User: The target is a transmembrane protein from Rhodothermus.

Target sequence: MKTMKYRLLWCFLLLLPGNATGAESGLIQTIPVERTRIYRTKATFLYHFAQFSLWPDKAFEGAETPLRLCLLGKNPFGEALEQLKGKTVHNRPLEIRHLPAGASAQGCHIVFIGAMPTQMLQAALAQLRHQPVLTIGEGEDFLRQGGIVRLVEEGNRVHFEINVTAARRAGLQLSARLLRLARIYEEKR

Starting minibinder sequence: MKFNPIELLNVIFEDGVDNDSLIEDVFKAVDEDGYVPLSDLIIEYYKELLGVEDDQEVIDVFKEEIQ

Predicted starting complex, target first:
């Protein structure tokens, strides 16, 4: 009995479908709860990517300019971003914006690019390529297209890959601590 | 005892722990080889969470979850 949380917690929840939730409610809650937790994990990573990244001073109009996290296109986070409400990054309030696909991300410091057709993704990343913007996505081609950080799901766990060359082109400085957690993406010649 | 920091973070998240100090401690403590020790902050948090008094019981939990 060393751990209540060790796999037994999940097995225990699955073994009590009738008491905890009722049949239909239990199945629905189990599936959404797992996806919700994965996106809460990704939201936590977004926040800490910001904490361990440095923007050039020109990215901010002044000392009170918020650090802007923009969601471009599809928003898979739903309510998972609510945990970031009220937080600060480098003594700047964190501001979250939702932008439709194809909108300008001007003024953003972090852009999560939701799933979109390849041509739209290419256009969005081309516009941001030399801007001091930390681009984050989930797609298999995201880093090859010039994105900086790709969030990867392996089972129920989240990892991330970083294109360091793309970060340099954007003028961003990523801490050594952040890079040690990442799988490094090597651009092909 | 050192752990892969991403696996350590994922275990913490799977347990529903949403404590910024614990999470920042993992990020800040990553060594040059890309590993992180299980900090006193995490051990004491988990001792209270699990109702145990022995540090090794917490350490054993993380060893089992990350292997």
């Amino acid at each position: 009995m060393k751990t209540m949380k060790y796999r037994l917690l999940w097995c225990f929840l699955l073994l009590l479908p009738g008491n905890a939730t009722g049949a239909e409610s239990g199945l629905i809650q189990t599936i959404p709860v797992e996806r919700t937790r994965i996106y809460r994990t990704k939201a936590t990573f977004l926040y800490h990517f910001a904490q361990f990244s440095l923007w050039p001073d020109k990215a901010f109009e002044g000392a009170e300019t918020p650090l802007r996290l923009c969601l471009l296109g599809k928003n898979p986070f739903g309510e998972a971003l609510e945990q970031l409400k009220g937080k600060t990054v480098h003594n700047r309030p964190l501001e979250i914006r939702h932008l439709p696909a194809g909108a300008s991300a001007q003024g953003c410091h972090i852009v999560f690019i939701g799933a979109m057709p390849t041509q739209m993704l290419q256009a969005a990343l081309a516009q941001l390529r030399h801007q001091p913007v930390l681009t984050i996505g989930e797609g298999e081609d995201f880093l090859r297209q010039g994105g900086i950080v790709r969030l990867v799901e392996e089972g129920n766990r989240v990892h991330f890959e970083i294109n360091v060359t793309a970060a340099r082109r954007a003028g961003l400085q990523l801490s050594a601590r952040l890079l040690r957690l990442a799988r490094i993406y090597e651009e092909k010649r | 005892m050192k752990f892969n920091p991403i696996e350590l973070l994922n275990v913490i998240f799977e347990d529903g722990v949403d404590n910024d100090s614990l999470i920042e401690d993992v990020f800040k403590a990553v060594d040059e080889d890309g590993y992180v020790p299980l900090s006193d902050l995490i051990i004491e948090y988990y001792k209270e969470l699990l109702g145990v008094e022995d540090d090794q019981e917490v350490i054993d939990v993380f060893k089992e979850e990350i292997q």

Advisor: All structures and binding outcomes here are computed predictions from a model's scoring of the interface, not measurements.

User: The first trial is L50V, in binder helix 3, where the leucine has no steady contact with the target. What happens?

Advisor: It is predicted to weaken binding, so the starting design remains the reference. The variant cannot be placed reliably on the target. Valine is shorter and less suited to helices, so it may unsettle the binder's fold.

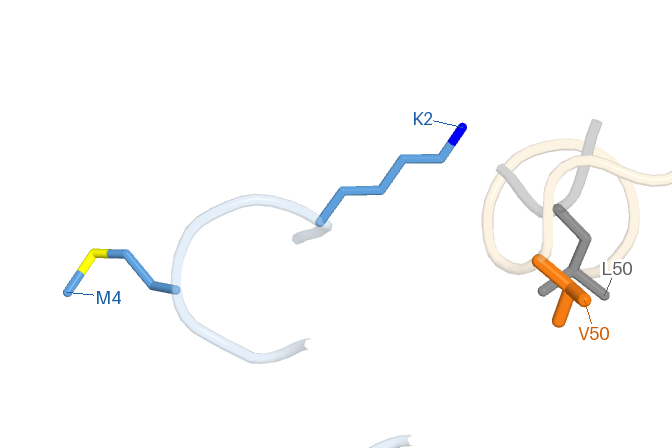
L50V with target K2 and M4, showing the old side chain in gray, the new one in orange and target residues in blue. Each close-up shows one of several predicted models, with close polar atoms joined by dashes; the text goes by what most predictions agree on, which may be fewer bonds.

User: What about D60H in helix 4? That aspartate also lacks a steady partner.

Advisor: The replacement is predicted to be tolerated, and the reference stands. Histidine finds no lasting contact either, which probably explains why little changes.

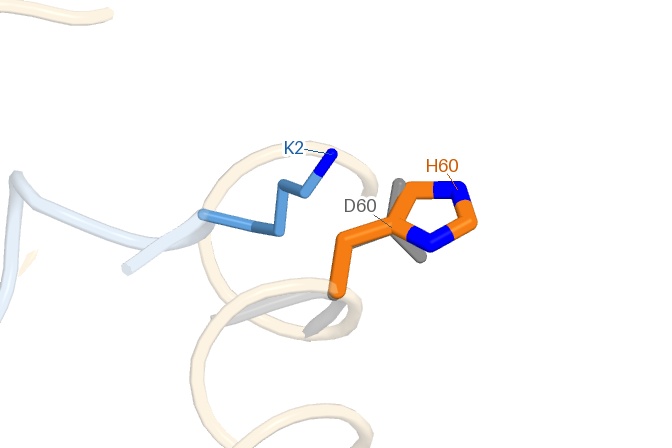
D60H with target K2.

User: Binder F13, in helix 1, rests against target T41 and T44. How does F13W fare?

Advisor: It is inferior by the score. No dependable binding arrangement emerges, suggesting that the larger ring fits this site poorly.

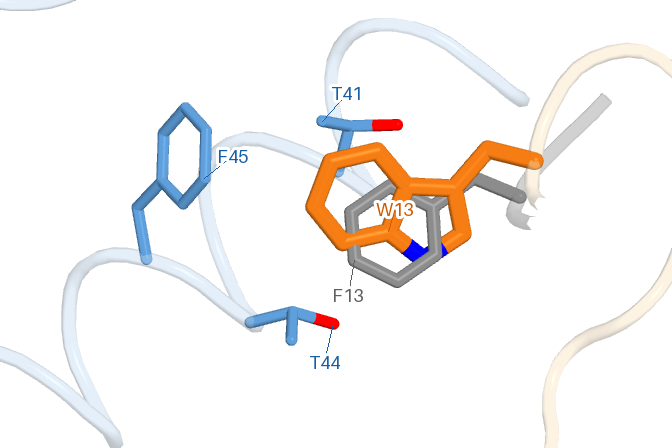
F13W with target T41, T44 and F45.

User: Binder D18 sits in a loop and only grazes target Q83. What does D18E do?

Advisor: It is predicted to strengthen binding greatly and becomes the reference. E18 forms a salt bridge with target R40, probably because the extra methylene brings its charge within reach. Elsewhere, binder F27 trades target F45 for L178.

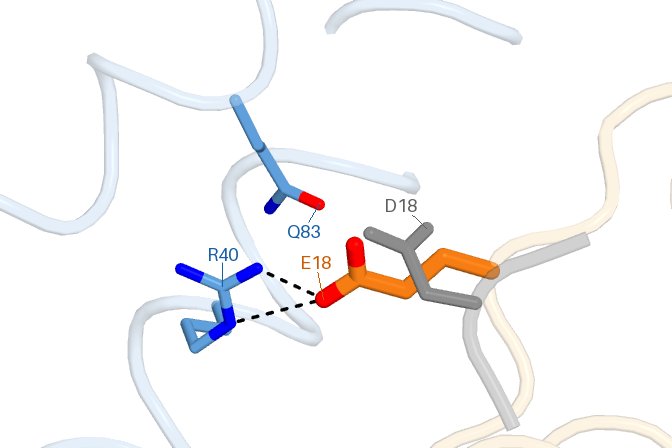
D18E with target R40 and Q83.

User: And E18F, replacing the glutamate that pairs with target R40?

Advisor: This is computed to be favorable, and F18 is carried forward in the reference. The ring lies against target R40 and T41, while binder D20 gains a hydrogen bond to target H48. Reaching and covering this patch seems to matter more than matching its charge.

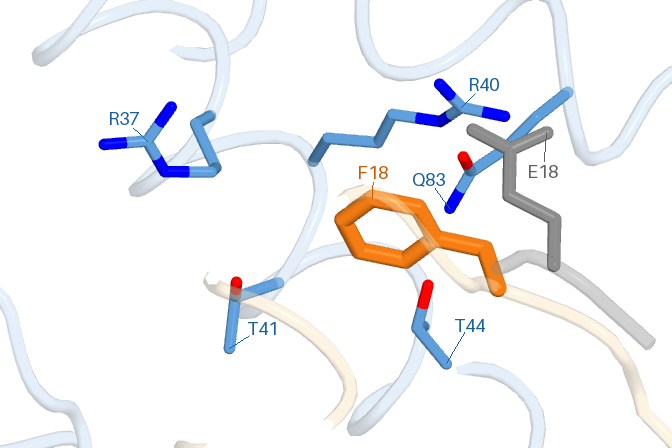
E18F with target R37, R40, T41, T44 and Q83.

User: In helix 2, binder K28 touches target F52 and has a backbone hydrogen bond to target R177. What about K28D?

Advisor: The replacement is computed to be unfavorable. D28 makes a salt bridge with R177 but leaves F52, and the binder shifts, taking its I6 and L9 off target F45. The charge pair apparently cannot repay the lost packing.

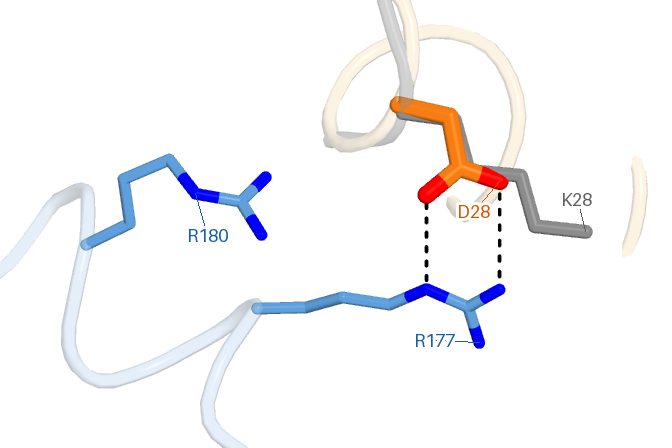
K28D with target R177 and R180, the old binder overlaid on the new pose.

User: Binder D20, in helix 2, contacts target Y47 and H48, hydrogen-bonds to that histidine and forms a salt bridge with target K87. What follows from D20K?

Advisor: It is predicted to be severely damaging. The binder has no reliable placement, plausibly because lysine puts a positive charge beside K87, turning attraction into repulsion.

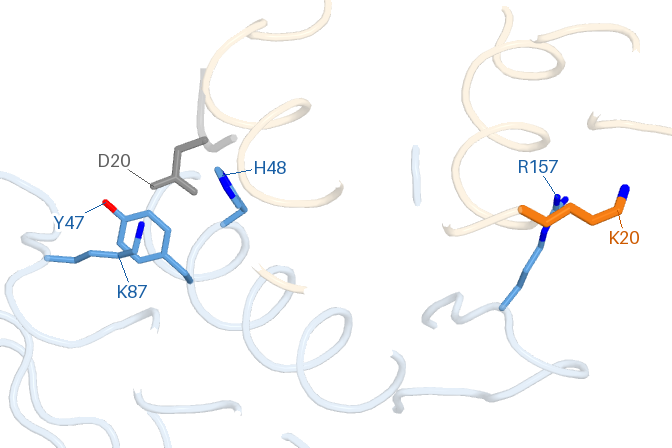
D20K with target Y47, H48, K87 and R157, the variant overlaid on the earlier design's pose.

User: One turn along, binder E24 leans on target F52. How does E24K compare?

Advisor: By the score it is far inferior. K24 only brushes target Y47 and H48, and binder D20 loses its hold on H48. The reversed charge may disturb this neighboring polar network.

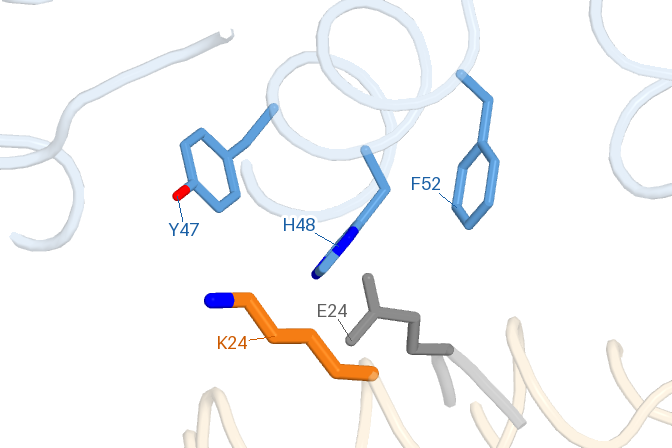
E24K with target Y47, H48 and F52.

User: Binder V30, in a loop, sits against target R180 and L181, with a backbone hydrogen bond to R180. What does V30G do?

Advisor: It is predicted to weaken binding. Glycine keeps none of those contacts, so the valine likely both supplies nonpolar surface and holds the backbone in position.

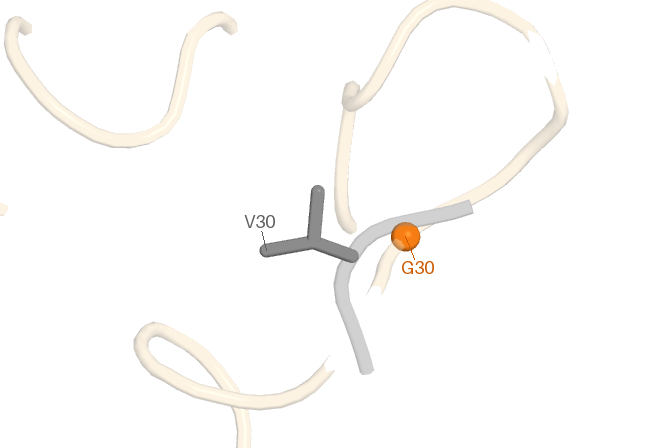
V30G, the old binder overlaid on the new pose, with no target residue close enough to draw.

User: Binder D15, in helix 1, forms a salt bridge with target R7. What about D15E?

Advisor: That is computed to be unfavorable. E15 keeps the charge but has no steady partner, which suggests that this bridge depends on the shorter side chain's geometry.

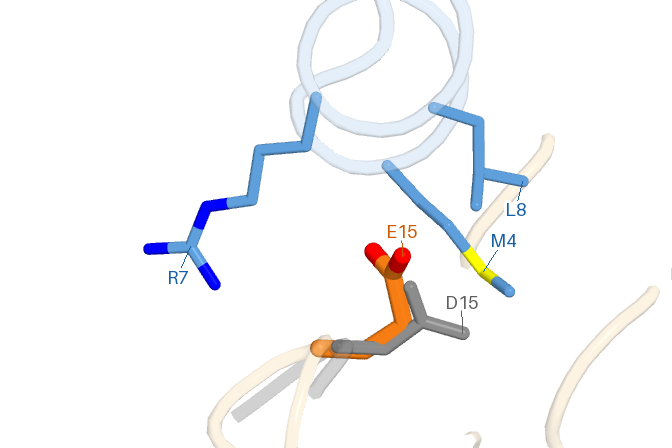
D15E with target M4, R7 and L8.

User: Binder F27, in helix 2, nestles among target H48, F52, L178 and L181. How does F27Y fare?

Advisor: It is predicted to weaken binding sharply. Tyrosine retains only F52 and L181, and binder F18 moves from target R40 to Y47, L84 and K87. The hydroxyl is probably hard to accommodate in this largely nonpolar pocket.

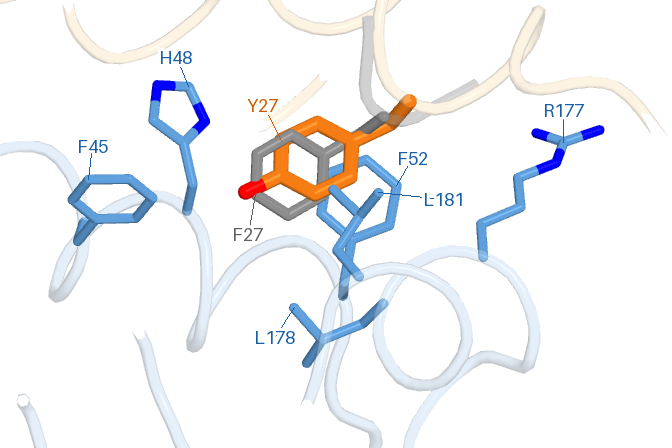
F27Y with target F45, H48, F52, R177, L178 and L181.

User: In the same helix, binder I23 meets target H48. What happens with I23L?

Advisor: The variant is far inferior by the score. Leucine only skims target T44 and H48, and binder D20 loses its hydrogen bond to H48. Since the two side chains are equal in size, branching is the likely issue.

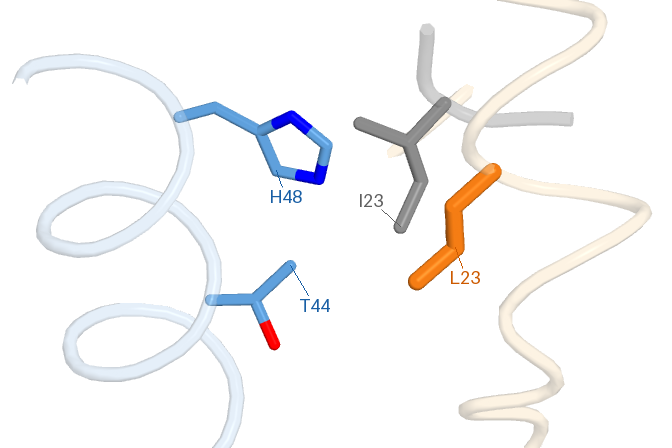
I23L with target T44 and H48.

User: Binder E65, in helix 4, has a salt bridge with target R7. What does E65V do?

Advisor: It is predicted to be tolerated, with no clear gain, so the reference keeps E65. Valine rests against target M4, a nonpolar contact that may offset the lost bridge.

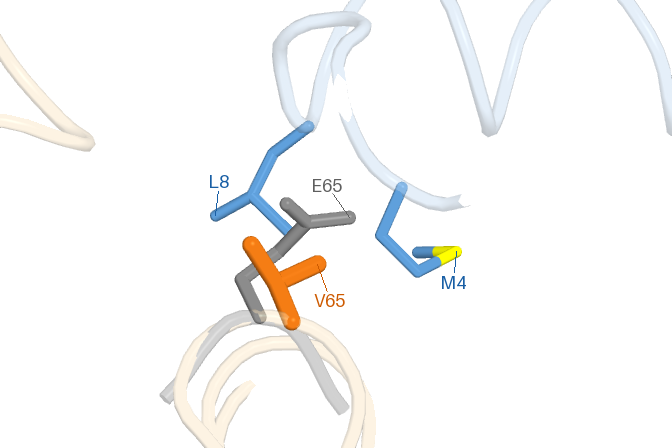
E65V with target M4 and L8, the old binder overlaid on the new pose.

User: Binder A29, at the end of helix 2, lightly touches target R177. What about A29D?

Advisor: This replacement is predicted to be damaging. Aspartate finds no stable partner, and binder L9 and D20 lose contacts elsewhere. The local contacts do not explain why.

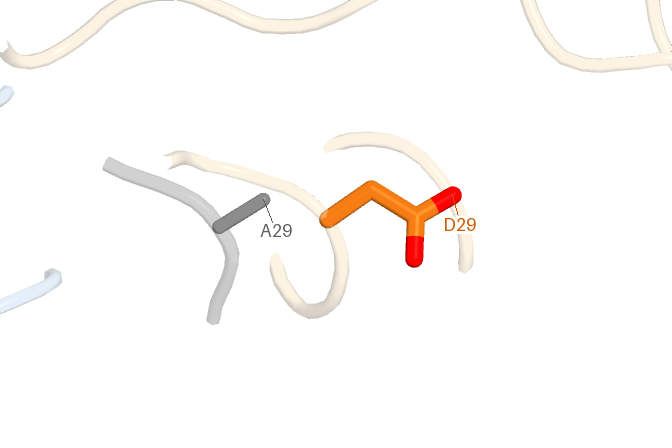
A29D, with no target residue close enough to draw.

User: Binder P5, in helix 1, lies against target L181. How does P5G compare?

Advisor: It is superior by the score and becomes the reference. Glycine hardly reaches L181, and binder I6 loses that contact, while binder E7 gains a hydrogen bond to target H159. A freer backbone may let the helix settle differently, though the contacts leave the cause uncertain.

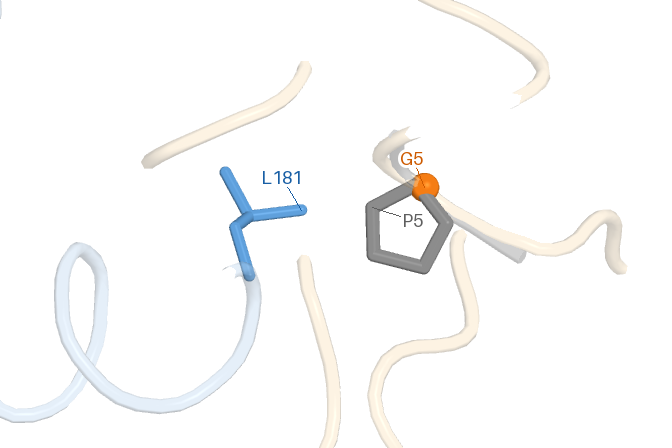
P5G with target L181.

User: Binder K28 still touches target F52 and has its backbone hydrogen bond to target R177. What does K28F do?

Advisor: It is computed to be about neutral, and the reference keeps K28. Phenylalanine preserves both interactions and also lies along R177. Taken with K28D, this suggests that reaching F52 matters more than carrying a positive charge.

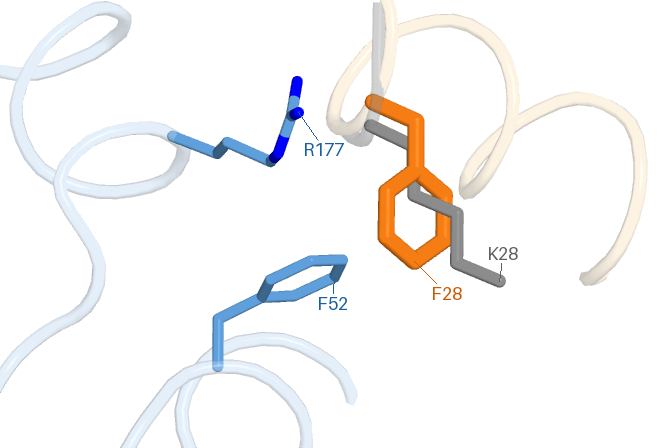
K28F with target F52 and R177.

User: Binder F13 now contacts target T41, T44 and F45. What about F13Q?

Advisor: It is predicted to weaken binding. Glutamine keeps both threonines and hydrogen-bonds to T44, but it loses F45 and the binder shifts. The polar bond seems a poor substitute for aromatic packing.

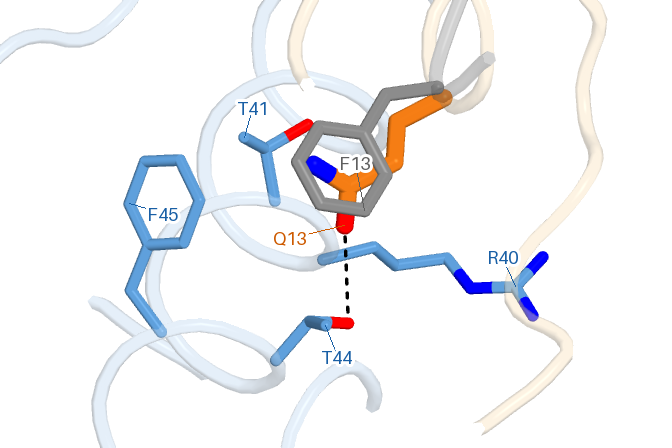
F13Q with target R40, T41, T44 and F45.

User: And F13E, replacing that same ring against target T41, T44 and F45?

Advisor: That is computed to be strongly unfavorable. Glutamate makes the same contacts as glutamine, so the larger penalty may come from partly burying a charge. Together with F13W, these trials point to a nonpolar site of limited size.

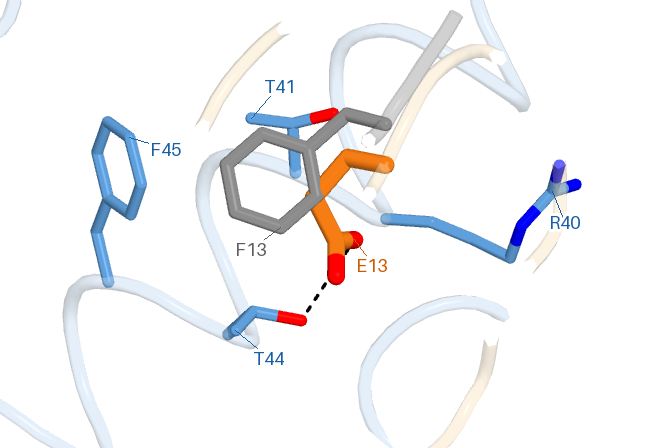
F13E with target R40, T41, T44 and F45.

User: Which design ranks highest overall?

Advisor: The one carrying P5G and D18F, which is far superior to the start by the score and has a confidently predicted interface.

Its sequence: MKFNGIELLNVIFEDGVFNDSLIEDVFKAVDEDGYVPLSDLIIEYYKELLGVEDDQEVIDVFKEEIQ

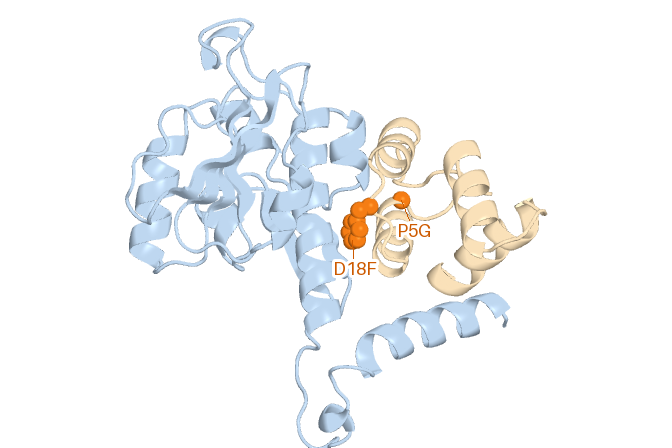
The whole final complex, with the target pale blue, the binder pale orange and side chains that differ from the start as orange spheres.

User: What does this target want from a binder?

Advisor: The predictions favor a closely fitted nonpolar core: binder F13 against target T41, T44 and F45, binder I23 against target H48, and binder F27 among target F45, H48, F52, L178 and L181. In the loops, they favor binder V30 beside target R180 and L181, and a side chain at position 18 that reaches target R40, with phenylalanine ahead of glutamate and aspartate last.

Around that core, they favor acidic binder residues: D20 for target K87, D15 for target R7, and E24 near target F52. Binder position 5 prefers glycine to proline, position 28 accepts lysine or phenylalanine, and positions 60 and 65 tolerate the replacements tried.

They disfavor lysine at binder position 20 or 24, added polarity at 13 or 27, a larger ring at 13, aspartate at 28 or 29, and smaller side chains at 30 or 50. Even conservative replacements such as I23L and D15E are predicted to weaken binding, so shape and length deserve as much care as chemical class.